Editing a nanobody against a response regulator receiver domain

The target, a response regulator receiver domain-containing protein from the Rhizobium/Agrobacterium group: MKRPTILLLEDQPLVSWDVEEMLRDAGLGEAVMMASCRDAEAWLVDRSPDAAVLDIFLRDGECVEIAETLVRRNIPFVVHSAHSEPSDAHAVFLHGQWISKPADPTELLHAIRLCLLQAHCA

The starting nanobody: QVQLQESGGGLVQAGGSLRLSCAASEHISDIWAMGWFRQAPGKEREFVAAIDWSDGSTYYADSVKGRFTISRDNAKRTQYLQMSSLKPEDTAVYYCAAKVLERDGDVGRLHRYWGQGTQVTVSS

A model of the two together, with the target as the first chain:
């Protein structure tokens, strides 16, 4: 059985290392780590993850198009964000499971497990 | 091939200081971040410090705040960890870590590299 692929979209080094270590320690899947919306968009042209962990705001802007693509492809995702309230411009992120930074590791891992269960049942 | 080369470990008495260095090879072209992790015998590897390569922002584990300072020299492709007020609990193998932006065509993806580790021993 192929190991799940989890897209991790995060531009803060500490957070990126924390989430990567959580995924590896839990054996949940292989992380594909991206630090920009542009690079994630390019990767998604011909590939799809089984689940994603997204920050809304990265150095090259807001990743609305990433979230829209994931919704269109029925790929579940976690929004891992310092912001507490999405605006109308960020409504697409409400399709994901919202986890505030800083996250309890148990809470974040649970959200990711739920995403992976959804991917298997779809 | 060695991508990250650590130096500076050793034996030191409690209260002493050491400076670790880690140089990235010329084959690593786009360093995104560098940092240090450590692993004591029988324990899990733990985060120590990190530095964002673009803006120099630094991050520290609570256990080392105020005692350790991470820095970088972009021209030398080298990070440094200045360790002061060392305690026996700091005894561990210290691993250099880097996240590097690598491109396959137009797609940039982060890849993690580890050094081989350098022993730091703090005697009481």
């Amino acid at each position: 059985m192929k190991r799940p692929t989890i897209l991790l979209l995060e531009d803060q080094p500490l957070v990126s290392w924390d989430v990567e270590e959580m995924l590896r320690d839990a054996g949940l899947g292989e992380a594909v780590m991206m630090a920009s919306c542009r690079d994630a968009e390019a990767w998604l042209v011909d590939r799809s993850p089984d689940a994603a962990v997204l920050d809304i705001f990265l150095r090259d802007g807001e990743c609305v198009e990433i979230a829209e693509t994931l919704v269109r492809r029925n790929i579940p995702f976690v929004v891992h964000s310092a912001h507490s309230e999405p605006s109308d411009a960020h409504a697409v992120f409400l399709h994901g499971q919202w986890i505030s930074k800083p996250a309890d590791p148990t809470e974040l891992l649970h959200a990711i497990r739920l995403c992976l269960l959804q991917a298997h049942c779809a | 091939q060695v991508q990250l080369q650590e130096s500076g470990g050793g034996l030191v008495q409690a209260g002493g200081s050491l400076r670790l260095s880690c140089a990235a090879s010329e084959h690593i072209s786009d360093i995104w971040a560098m940092g240090w992790f450590r692993q004591a015998p029988g324990k899990e590897r733990e985060f120590v410090a990190a530095i964002d390569w673009s803006d120099g922002s630094t991050y520290y584990a609570d256990s080392v705040k105020g005692r350790f300072t991470i820095s970088r020299d972009n021209a030398k492709r080298t990070q440094y960890l200045q360790m002061s007020s060392l305690k026996p609990e700091d005894t561990a193998v210290y691993y250099c870590a880097a996240k590097v932006l690598e491109r396959d065509g137009d797609v940039g993806r982060l890849h993690r590299y580890w050094g081989q580790g350098t022993q730091v021993t703090v005697s009481s």

In the starting model, CDR1, CDR2 and framework residues gathered around the target helix bearing P13, L14 and W17. CDR3 ran alongside the target strand from E30 to M34 and reached a second helix at D39, A42 and W43. All structures and effects described here came from computation, and none from experiment.

Residues are numbered sequentially along each chain, without an antibody numbering scheme, and belong to the nanobody unless marked as the target's. Each mutant was built on and compared with the reference, the best design so far.

1. W32I/G35M/G108L was predicted to be deleterious. W32 in CDR1 had lain against target D11, P13, S16 and A35, but the nanobody now docked differently, with I32, M35 and L108 meeting target H110, D104 and Q118, respectively. Losing the broad tryptophan ring may have helped to dislodge it.

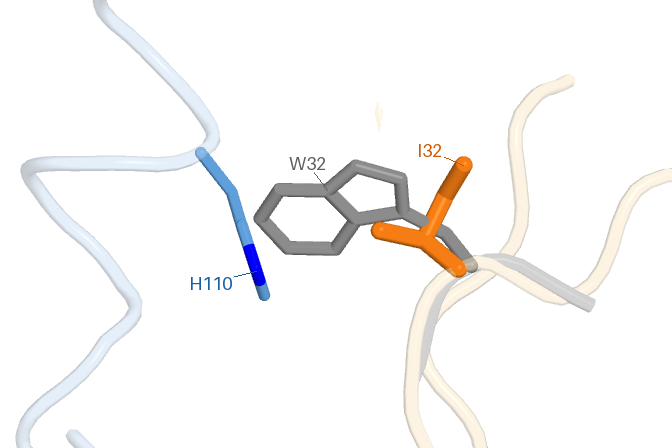
W32I near target H110, with the old binder laid onto the new pose, the old side chain gray, the new one orange and target residues blue. Here and below, any dashes link polar atoms that lie close in one sampled model; a bond that most other predictions lack is treated as absent in the text.

2. G35D/R109L/L110Y was predicted to be strongly deleterious, and no reliable pose emerged. In CDR3, R109 had paired with target E30 and covered target V32 and M34, while L110 had hydrogen-bonded to target M33, backbone to backbone. Disturbing this strand contact, or placing a charge beside target W17 at position 35, could each have been costly.

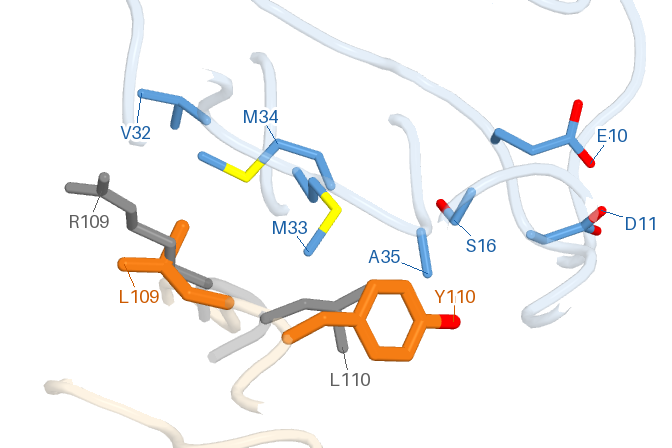
L110Y and R109L with target V32, M33, M34 and A35.

3. For W32M/Y59L/V107Q, the predicted effect was strongly deleterious. M32 retained only target P13 from the tryptophan's patch, L59 in CDR2 hardly reached target L14, and Q107 gave up valine's packing against target A42 and W43. K99 also lost its hydrogen bonds to target S16, so the interface seemed to loosen in several places.

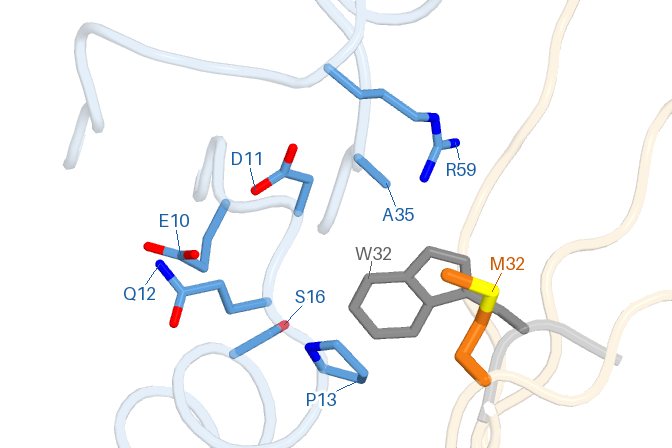
W32M with target D11, P13, S16 and A35.

4. S54T/A97T/G108L was predicted to be deleterious. T54 gained a hydrogen bond to target R59, T97 still rested on target W17, and L108 kept the backbone bond to target D39. However, R103 lost its salt bridge to target D39 and L110 left target A35, which may have outweighed the gain.

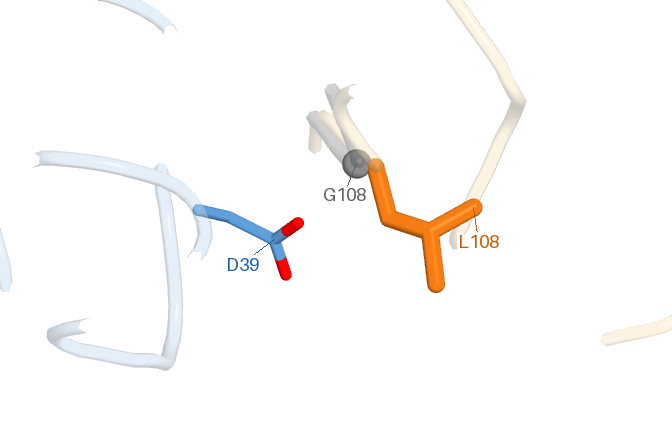
G108L beside target D39.

5. The prediction for Y59F/G108S/R112Q was deleterious. F59 and S108 preserved the old contacts, whereas Q112 traded salt bridges with target E20 and E21 for hydrogen bonds to target W17 and E21. The bridge from R103 to target D39 disappeared again, as did one K99 hydrogen bond, leaving several possible causes.

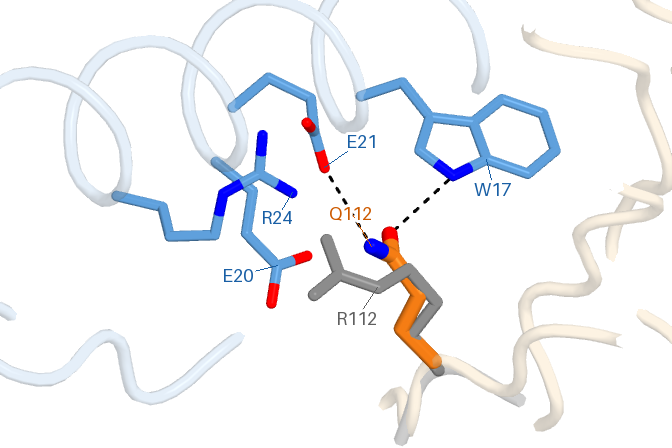
R112Q among target W17, E20, E21 and R24.

6. D106Y/G108M/R112Y was predicted to be strongly deleterious. The edits put bulky, uncharged side chains into CDR3, two near target D39 and one where R112 had paired with target E20 and E21. Without a dependable pose, the contacts offered no explanation.

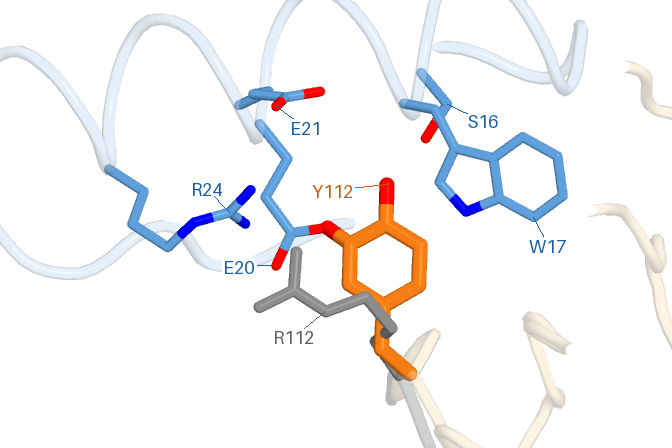
R112Y with target W17, E20, E21 and R24.

7. G35S/S54K also proved strongly deleterious in the prediction. S35 pressed on target W17, which glycine had only grazed, and K54 found no lasting partner. Crowding of target W17 was one possible cause, and repulsion between lysine and the nearby target R59 was another.

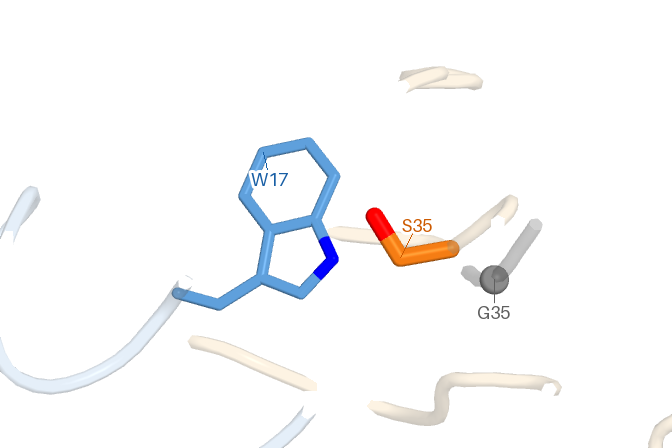
G35S beside target W17.

8. D106A/V107S/R112D was predicted to be beneficial and became the reference. S107 kept valine's packing on target A42 and W43 and added a hydrogen bond to the backbone of target D39. A106 remained peripheral but removed a negative charge near that aspartate. D112 escaped arginine's repulsion from target R24, although it gave up the salt bridges and faced the like charge of target E20. The individual contributions could not be separated.

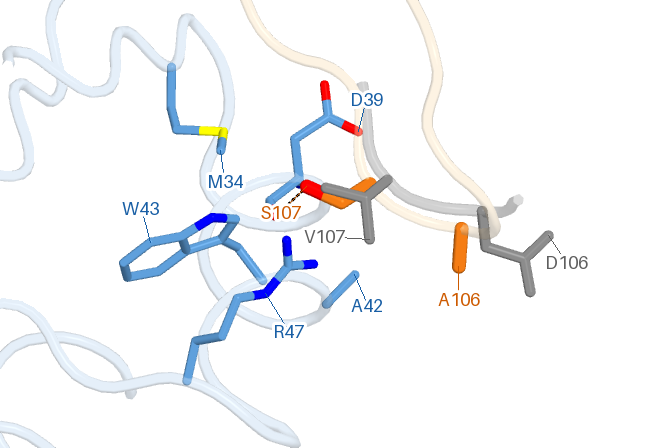
V107S and D106A near target D39, A42 and W43.

9. A33G/G108Q was predicted to be strongly deleterious. Without its methyl group, CDR1 position 33 scarcely met target P13, and Q108 lost the backbone bond to target D39. Next door, R109 lost its salt bridge to target E30, suggesting that the loop had shifted.

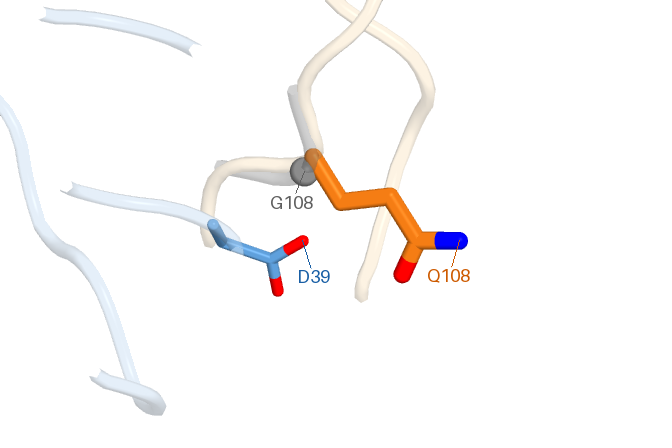
G108Q near target D39.

10. D104Y/S107W/R109E was predicted to be neutral, so the reference stayed. W107 gave up serine's hydrogen bond but spread over target M34, D39, A42, W43 and R47. E109 still covered target V32 and M34 but lost the bonds to target E30 and A31, and Y104 made no steady contact. Added packing may have offset the lost polar interactions.

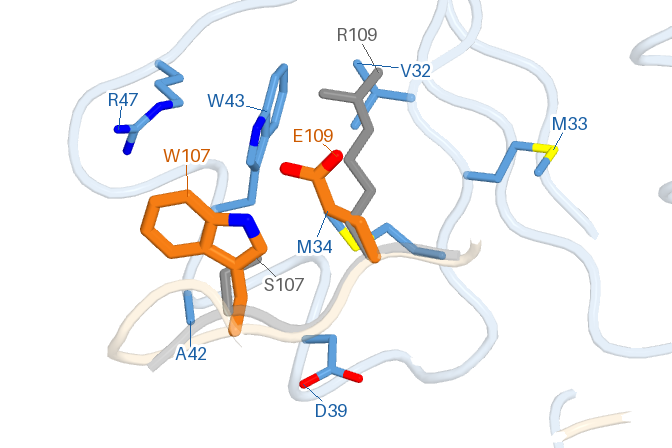
S107W and R109E with target V32, M34, D39, A42, W43 and R47.

11. S54A/Y59R/L110F came out as deleterious in the prediction. R59 gained a salt bridge to target D18, and F110 reproduced leucine's contacts. Yet A54 could not make serine's hydrogen bond to target R59, and D52 lost its bridge to the same arginine. Together with lost packing by W32 and F47, this may have cancelled the benefit of the new ion pair.

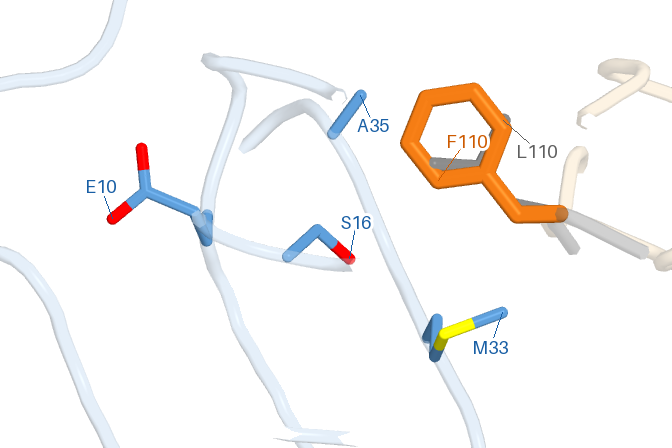
L110F against target M33 and A35.

12. A98M/G108R was predicted to be beneficial, and both edits were carried into the new reference. Where glycine had offered a backbone hydrogen bond, R108 packed against target D39 and formed a salt bridge with it. D104 also gained a backbone bond to target R47. M98, like alanine, only brushed target W17, so charge pairing was the likelier explanation. That would fit the poorer results with uncharged replacements at 108, although none was tested alone.

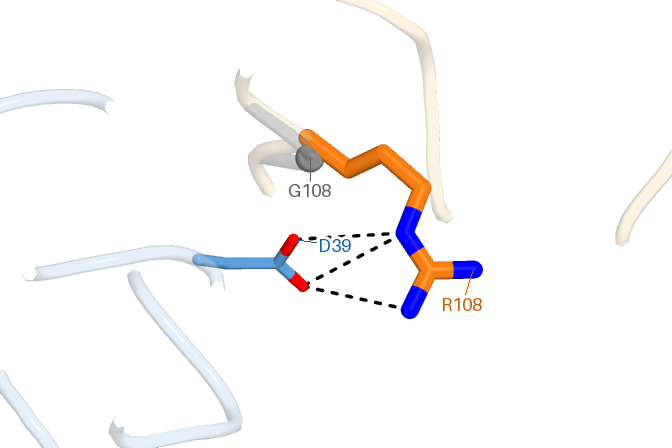
G108R beside target D39.

13. L110N/D112E was predicted to be strongly deleterious. E112 behaved like aspartate, pairing with target R24 while lying near target E20. N110 kept the backbone bond to target M33 but lost the packing on target A35. Placing a polar amide in this hydrophobic spot was the more apparent liability.

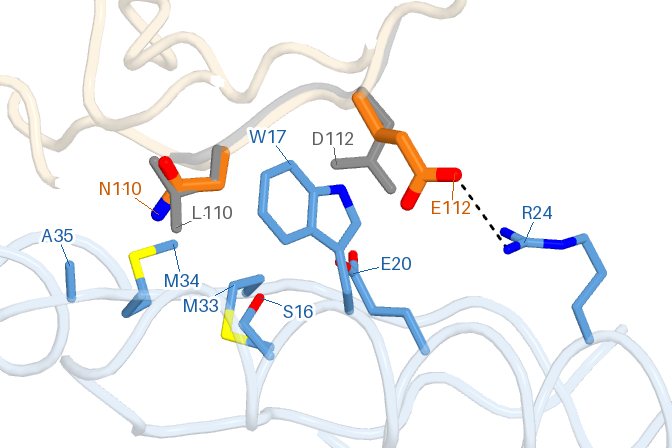
L110N and D112E with target E20, R24, M33 and A35.

14. The predicted effect of K99Q/S107Y was strongly deleterious. Q99 still hydrogen-bonded to target S16 but could not form lysine's salt bridge with target E20, and W32 slipped off target P13 and S16. Y107 exchanged serine's hydrogen bond for wider packing. Since tryptophan at 107 had appeared in a neutral mutant, suspicion fell mainly on the lost charge at 99.

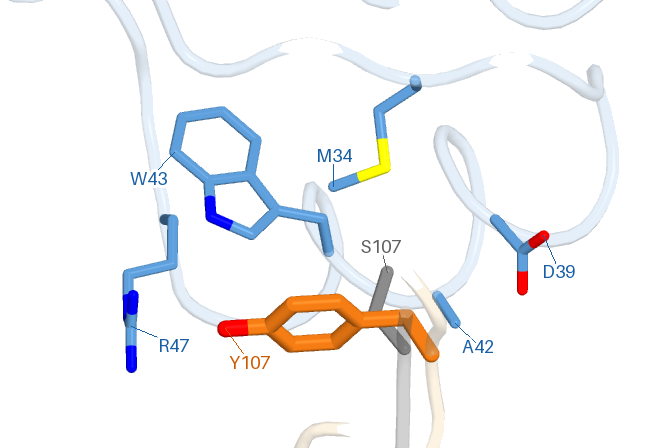
S107Y with target M34, D39, A42 and W43.

15. Y59I/D104F was predicted to be deleterious. F104 lay against target W43 and R47, replacing aspartate's salt bridge and backbone bond to that arginine. I59 touched target L14 instead of P13, while A33, F47 and D52 each lost a contact. Hydrophobic packing apparently did not repay these losses.

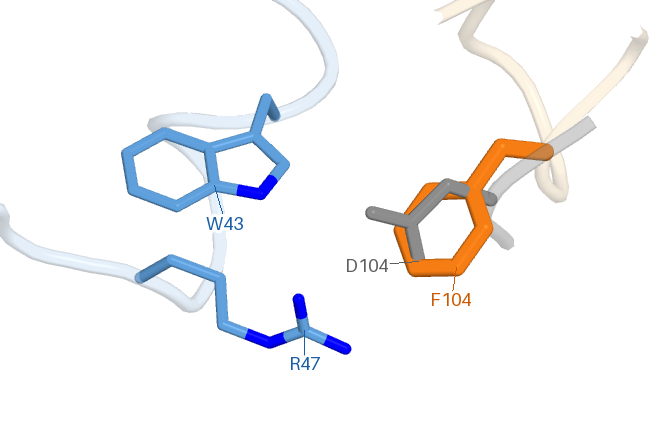
D104F near target W43 and R47.

16. Y59H/L110W was predicted to be strongly deleterious. H59 likewise moved from target P13 to L14. W110 kept leucine's contacts and extended to target E10, D11 and P13, but W32 lost target D11, S16 and A35. The two tryptophans appeared to compete for one patch.

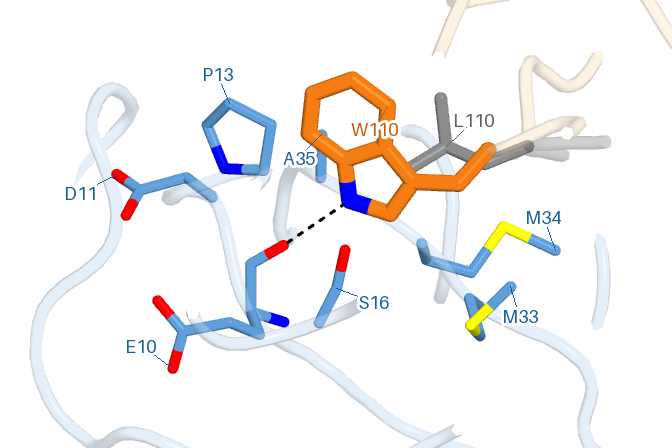
L110W with target E10, D11, P13, M33 and A35.

The best design overall was mutant 12, carrying A98M/D106A/V107S/G108R/R112D relative to the start, with a confidently predicted interface: QVQLQESGGGLVQAGGSLRLSCAASEHISDIWAMGWFRQAPGKEREFVAAIDWSDGSTYYADSVKGRFTISRDNAKRTQYLQMSSLKPEDTAVYYCAMKVLERDGASRRLHDYWGQGTQVTVSS

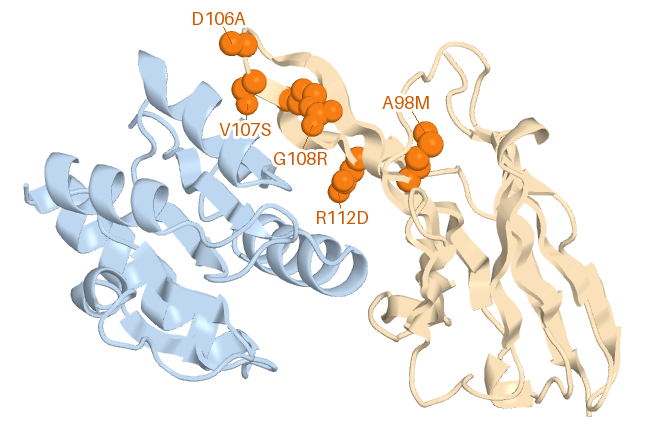
The final complex, with the target pale blue, the binder pale orange and side chains that differ from the start as orange spheres.

Because edits always came in groups, the preferences at single positions remain inferences. Around target P13, L14 and W17, the predictions favored keeping the broad ring of W32, the small residues A33, G35 and A97, and the aromatics F37, F47 and Y59. Along the target strand, they favored leucine at 110, with its backbone bonded to target M33, and a side chain at 109 long enough to cover target V32 and M34.

Around this hydrophobic core, the predictions favored complementary charges: K99 for target E20, R108 for target D39, and D52, D104 and D112 for target R59, R47 and R24, respectively. Serine suited 107, although tryptophan there and loss of the positive charge at 109 were tolerated together. The changes to avoid, by these predictions, were shrinking W32, filling position 35, neutralizing K99, and putting a polar or aromatic residue at 110, where added contacts could come at the expense of W32's.